# Side-chain swaps in a minibinder against a Streptomyces phosphatase-like protein

The target was a protein phosphatase 2C-like protein from Streptomyces, possibly a single domain of it.

Target sequence: MPEVLAHAIRATARAHADTCDLSHPRTPQATVVLARWSETVMEYLVLSDSVLLTEAPDGTVTAVLDDRLSRLPRTSLVTDAVADATVRNKEGGFFTAAADPSVAARAVTGTLDRGAVRALAALTDGATRWTEKFAEGDWKALFTVVRKEGGQALVDRVRALERADSERRVHLRRSKTHDDATVVFVEW

Starting 68-residue minibinder: MRSTIYLNSGEVELDPDEKLRVLNDSPGGKNLSAEVERRGETYVVVIDADDAEFARRLLRAIAEVIER

Predicted starting complex, target first:
Amino acid sequence: MPEVLAHAIRATARAHADTCDLSHPRTPQATVVLARWSETVMEYLVLSDSVLLTEAPDGTVTAVLDDRLSRLPRTSLVTDAVADATVRNKEGGFFTAAADPSVAARAVTGTLDRGAVRALAALTDGATRWTEKFAEGDWKALFTVVRKEGGQALVDRVRALERADSERRVHLRRSKTHDDATVVFVEW
Amino acid sequence: MRSTIYLNSGEVELDPDEKLRVLNDSPGGKNLSAEVERRGETYVVVIDADDAEFARRLLRAIAEVIER
């Protein structure tokens, strides 16, 4: 898994090296969730703050998280300049898929027997804010919404919460745009 | 040896292999997902980027590495 991501980062960096300063800390970058399976095994990779959830046959939901960004002190993130100088793609900080293929070795990875997983969900932070920002339910509750009602239902619930949060504020905390949100659900 | 890549950007798209559930709300084109089947293995990729063109390039690069 890490080698797939490392080669892809390298190829992508070469494709836009002529138009971008690849050494800039804010060069284009992404979070990645990658899952691969056969009849016998499932392998996964999570880099940065997108989320993988797996469901065991008994209904137990496990979250695979790269929570390095969320664990940083607020002082590390007070400005972009501080974050870029000290924690963004730095040892002791957090890592993204940008121009340096060596970050692929920093990803959260693992392997499961296929029989240990009956379903998975892969989500970006625009969808996981139902749990992570709004605290509407834990990962099991979130997974249950996706399983029972579909990923669009989860996103619709997030959008309703964003609208309600904006309407209750007077001046200081307004949602200006909806973030992109993705939910992928796979069941065997 | 056949691979199919589906890109989801603000639309619901049904995978003919019927293993991928999509998606959702990507008005900026910065969240992308795909399923790739190769040599008896299935891959799912989900990307959240800060630039839509970068997201597409990275997804395409991942798919190309898998298809090799």

Every structure and binding effect described here was predicted by computer, and none was measured.

## Ala49 to Glu

Swapping the binder's Ala49 to Glu sharply decreased predicted affinity. Ala49, on strand 4, had rested against target Ala30. Glu kept that contact and reached target Gln29, but the pose shifted, and binder strand 2 lost its hold on target Phe185 and Arg159. The site probably lacked room for a long, charged side chain.

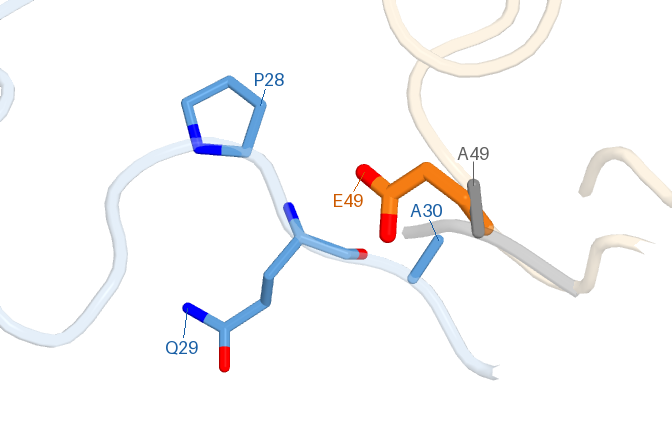
Ala49 to Glu beside target Pro28, Gln29 and Ala30, with the old side chain gray, the new one orange and target residues blue. Throughout, dashed lines are the polar contacts of just the one model drawn; only those that persist from model to model count as bonds in the text.

## Leu23 to Lys and Asp50 to Glu

The mutant combining Leu23 to Lys with Asp50 to Glu came out behind the starting design in the prediction. Leu23, on strand 2, had grazed target residues including Ala181 and Val183, whereas Lys made no lasting contact. Asp50, in a loop, had packed on target Pro28 and Gln29 and hydrogen-bonded to the Gln29 backbone; the longer Glu only brushed Gln29. Either loss could have been responsible.

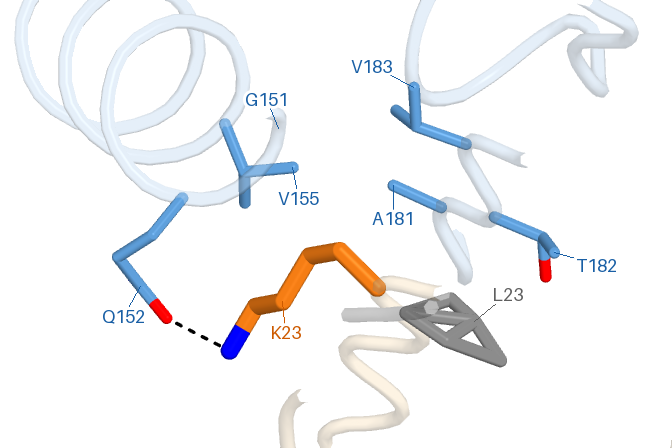
Leu23 to Lys near target Gly151, Gln152, Val155, Ala181, Thr182 and Val183.

## Asn24 to Phe and Leu58 to Phe

Changing both Asn24 and Leu58 to Phe gave a mutant predicted to bind worse than the incumbent, still the starting design. On strand 2, Phe24 lost Asn's faint contact with target Ala181 and Thr182. On the binder's helix, Leu58 had touched target Ala8, and Phe extended this to Leu5, Ile9, Thr12, Val32 and Ala97. The extra nonpolar packing did not rescue the pair, and binder Asn31 lost its hydrogen bond to target Thr124.

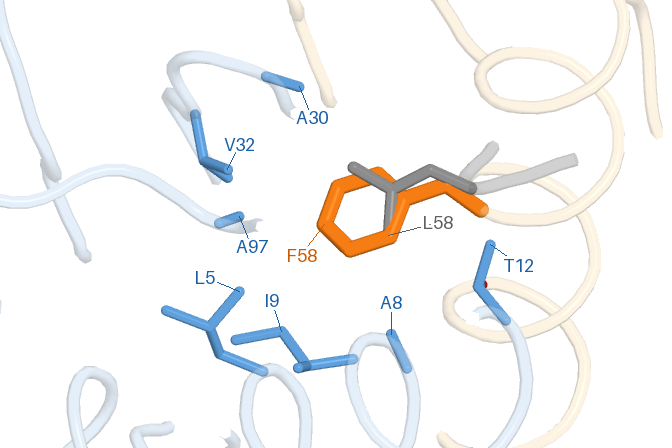
Leu58 to Phe among target Leu5, Ala8, Ile9, Thr12, Val32 and Ala97.

## Asn8 to Asp and Arg68 to Gln

With Asn8 to Asp and Arg68 to Gln, predicted affinity increased, and this mutant became the incumbent. Neither loop position touched the target steadily before or after, so direct contacts did not explain the gain. Both swaps made the binder more negative, and new packing appeared elsewhere, including binder Glu18 on target Trp188 and binder Val44 on target Val184.

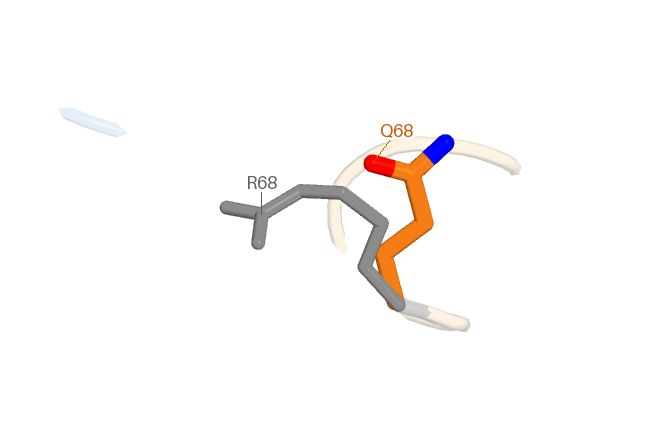
Arg68 to Gln, with no target residue close enough to draw.

## Asn31 to Ala

The Asn31 to Ala mutant scored far below the incumbent in the prediction. From strand 3, Asn31 had hydrogen-bonded to target Thr124 and the Ala181 backbone while packing against Asp180. Ala merely grazed target Thr182. A methyl group cannot form hydrogen bonds, so the swap probably removed a polar anchor.

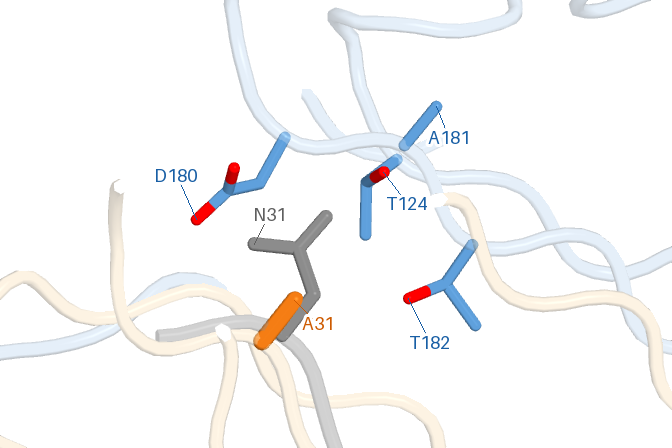
Asn31 to Ala beside target Thr124, Asp180, Ala181 and Thr182.

## Asn24 to Gln

Lengthening Asn24 to Gln lowered predicted affinity. In the incumbent, Asn24 had hydrogen-bonded to target Thr182. Gln offered the same amide one carbon farther out but found no steady partner, and binder Arg21 lost its backbone pairing with target Phe185. The longer side chain may have unsettled strand 2.

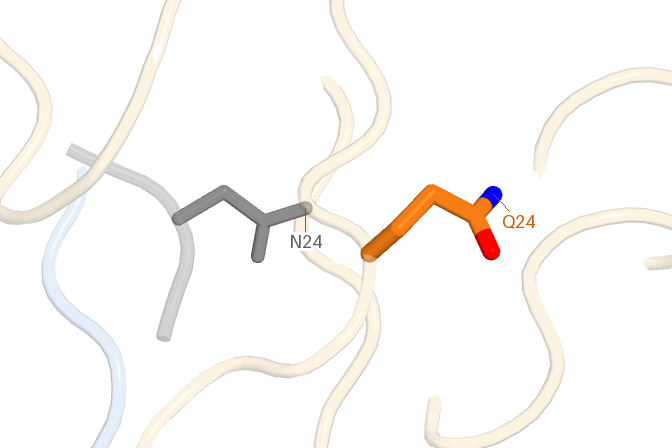
Asn24 to Gln, with the old binder laid onto the new pose and no target residue near enough to draw.

## Glu18 to Phe

Glu18 to Phe came out ahead in the prediction and was carried forward. In the loop before strand 2, Glu had hydrogen-bonded to target Trp37 and packed on Trp188. Phe gave up the hydrogen bond but packed on target Trp37, Val186 and Trp188 together. An aromatic ring likely suited this nonpolar patch better than a carboxylate, which is costly to strip of water.

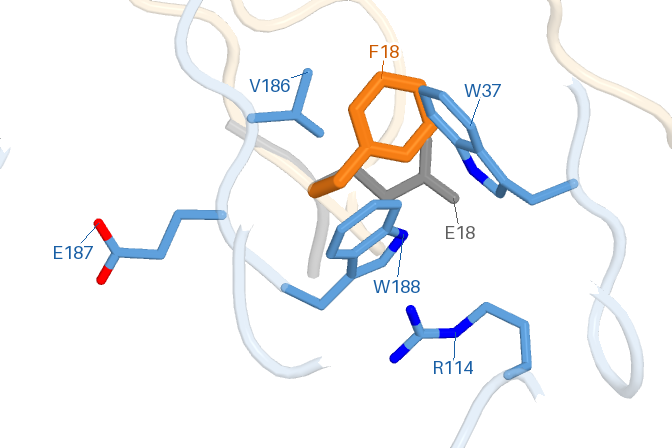
Glu18 to Phe near target Trp37, Val186 and Trp188.

## Arg21 to Ile and Val44 to Trp

Predicted affinity fell steeply when Arg21 to Ile was paired with Val44 to Trp. Arg21 had paired backbones with target Phe185, packed on it, hydrogen-bonded to the Arg147 backbone and formed a salt bridge with Glu187. Ile kept none of this. On strand 4, Trp44 retained Val's contacts with target Ala35, Trp37 and Val184 and added Val186, while binder Phe18 lost Trp37 and Val186. Both the missing Arg and crowding by Trp were plausible causes.

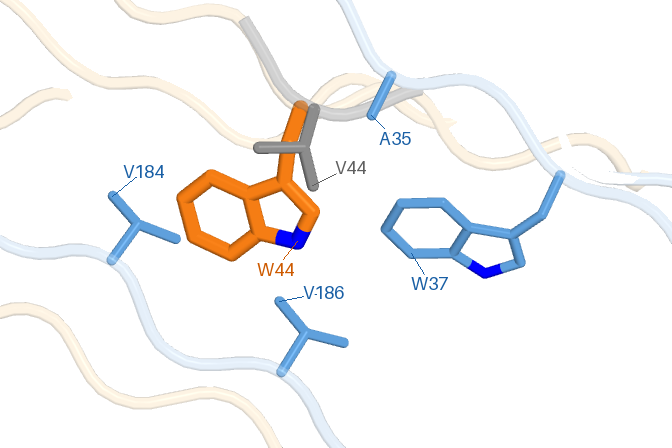
Val44 to Trp beside target Ala35, Trp37, Val184 and Val186.

## Ser3 to Val and Asp50 to Asn

The mutant carrying Ser3 to Val and Asp50 to Asn was predicted to bind much worse than the incumbent. On strand 1, Val3 reached target Val186, where Ser had made no steady contact. Asn50 kept most of Asp's contacts with target Pro28 and Gln29 and added a hydrogen bond to the Arg26 backbone. These local changes hardly explained the drop. Farther off, binder Met1 settled on target Trp37, Val186 and Trp188, apparently at the expense of binder Phe18.

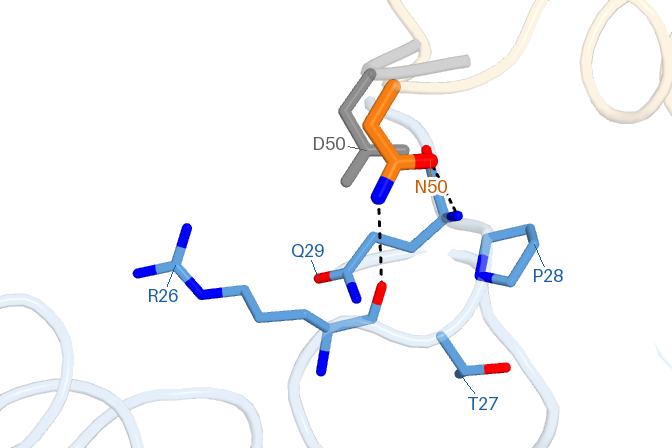
Asp50 to Asn beside target Arg26, Thr27, Pro28 and Gln29.

## Asn31 to Tyr and Ser33 to Asn

Together, Asn31 to Tyr and Ser33 to Asn put the mutant far behind in the prediction. Tyr31 lost Asn's hydrogen bonds to target Thr124, Ala181 and Thr182, and its strand 3 neighbour Asn33 lost Ser's light touch on target Thr182 and Val184. The pose also shifted. Alongside the Ala result, this suggested that position 31 needed a compact polar group, although the second swap may have contributed.

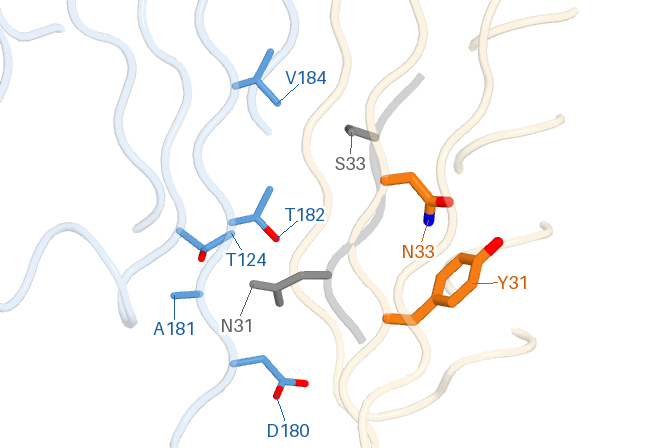
Asn31 to Tyr and Ser33 to Asn near target Thr124, Asp180, Ala181, Thr182 and Val184.

## Phe18 to Glu and Leu20 to Ile

Returning Phe18 to Glu while swapping Leu20 to Ile decreased predicted affinity. Glu18 left the patch of target Trp37, Val186 and Trp188 and only skimmed Glu187. On strand 2, Ile20 packed on target Val186, which Leu had touched lightly. The result agreed with the earlier preference for Phe18 and left the effect of Ile20 unresolved.

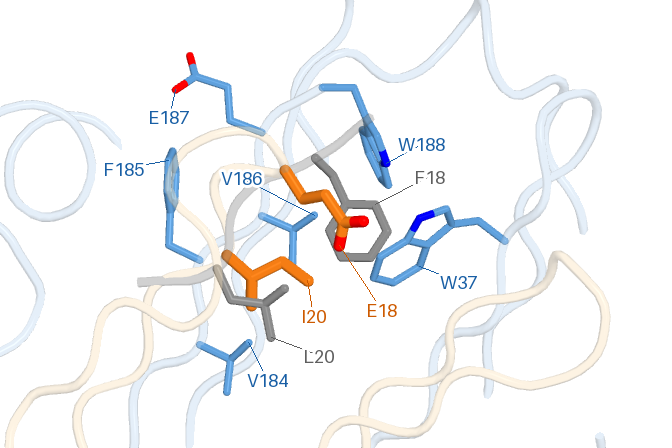
Phe18 to Glu and Leu20 to Ile near target Trp37 and the stretch from Val184 to Trp188.

## Ser3 to Val and Tyr6 to Leu

Ser3 to Val with Tyr6 to Leu scored above the incumbent in the prediction and replaced it. Position 3 had no steady target contact as either residue. Leu6, in a loop, packed on target Val184, where Tyr had made no lasting contact, and binder Leu20 and Leu23 gained packing on the same target strand. Better nonpolar fit was a plausible cause, though neither swap was tested alone. Binder Asn24 lost its hydrogen bond to target Thr182, so that bond appeared dispensable.

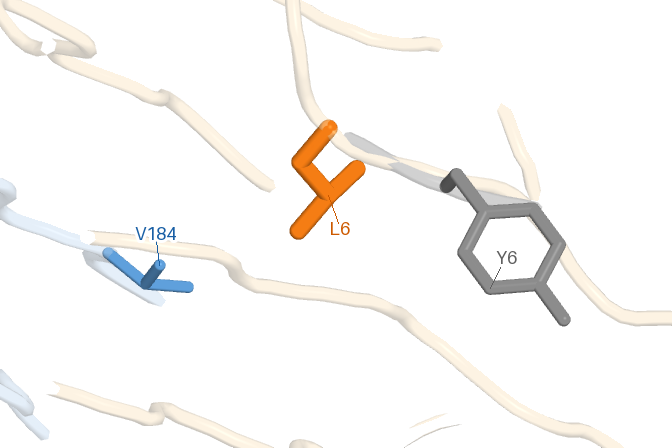
Tyr6 to Leu beside target Val184, with the old binder laid onto the new pose.

## Phe18 to Glu and Arg21 to Glu

A large decrease in predicted affinity followed the swaps of Phe18 and Arg21 to Glu. Neither Glu held the target steadily. Position 18 lost the tryptophan patch, and position 21 lost target Phe185 and the backbone hydrogen bonds to Val146 and Arg147. A carboxylate cannot replace Arg as a donor to backbone carbonyls, and it may also have been repelled by target Glu187.

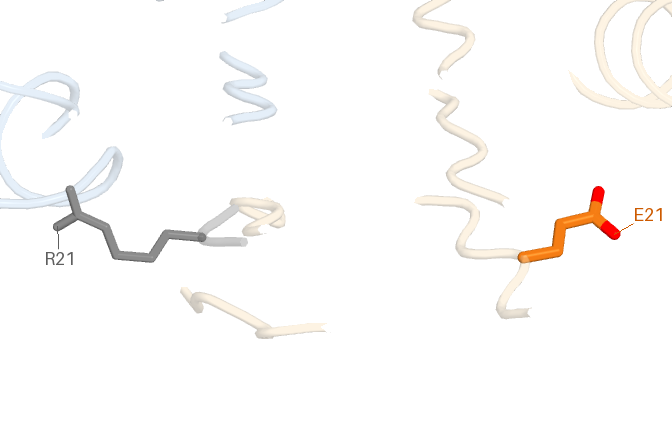
Arg21 to Glu, with the old binder laid onto the new pose and no target residue within drawing range.

## Leu20 to Phe and Gly29 to Ser

The Leu20 to Phe and Gly29 to Ser mutant was predicted to bind worse. Ser29 turned a glancing loop contact with target Asp180 into a hydrogen bond. However, Phe20 lost Leu's packing on target Val184 and Val186, and binder Leu6 and Phe18 also lost contact with those valines. The ring may have been too bulky for this cluster, though the swaps were not separated.

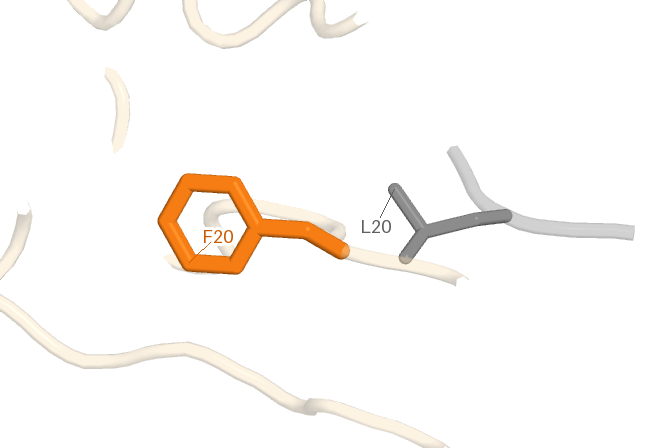
Leu20 to Phe, with the old binder laid onto the new pose and no target residue close enough to show.

## Phe18 to Glu and Arg21 to Ala

Phe18 to Glu combined with Arg21 to Ala fell far below the incumbent in the prediction. Glu18 hydrogen-bonded to target Trp37 and packed on Trp188 but lost Val186. Ala21 preserved the backbone pairing with target Phe185 but neither packed on it nor bonded to Val146 and Arg147. The drop exceeded those seen for Glu18 with Ile20, suggesting that the Arg side chain mattered beyond strand pairing.

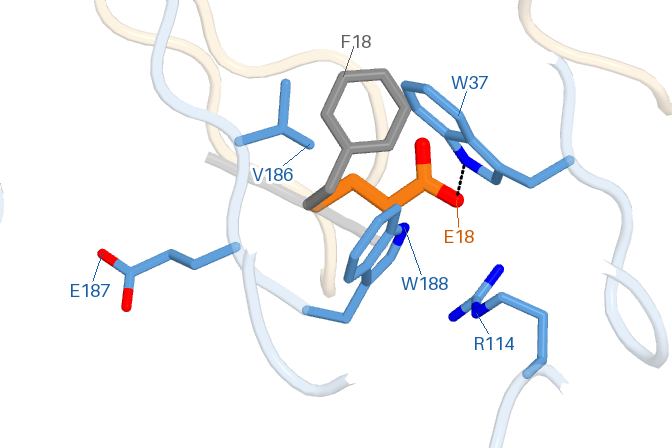
Phe18 to Glu near target Trp37, Val186 and Trp188.

## The resulting design

The best design carried Ser3 to Val, Tyr6 to Leu, Asn8 to Asp, Glu18 to Phe and Arg68 to Gln. It was predicted to bind far better than the start, with a confidently modelled interface.

Final sequence: MRVTILLDSGEVELDPDFKLRVLNDSPGGKNLSAEVERRGETYVVVIDADDAEFARRLLRAIAEVIEQ

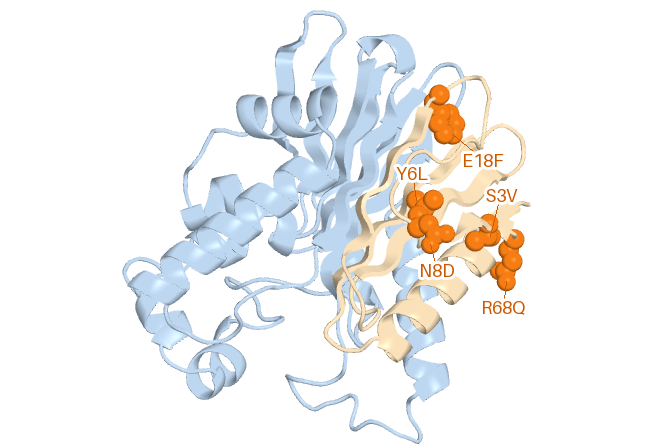
The final complex, with the target pale blue, the binder pale orange and side chains that differ from the start as orange spheres.

## What this target wants

The predictions favored a binder that paired backbones with two target strands: strand 2 along target Ala181 to Glu187, and strand 4 along target Thr31 to Trp37. The binder's helix added nonpolar packing, from Phe54 on target Thr12 and Pro28 to Val65 on target Val4 and Ala8.

Single swaps gave the clearest preferences: an aromatic ring at binder position 18 for target Trp37, Val186 and Trp188, Asn at 31 for the polar site around target Thr124, a small residue at 49, and Asn over Gln at 24. Paired swaps pointed less firmly to Arg at 21, Asp at 50, and medium aliphatic side chains at 6, 20, 23 and 44 along the target's Val183 to Val186 stretch. Binder Asp25 formed a salt bridge with target Arg159 but was never varied.

The predictions argued against Glu at binder positions 18, 21 and 49, against replacing Asn31, and tentatively against large rings at 20, 24 and 44. New local contacts repeatedly accompanied lower predicted affinity when established ones were lost elsewhere.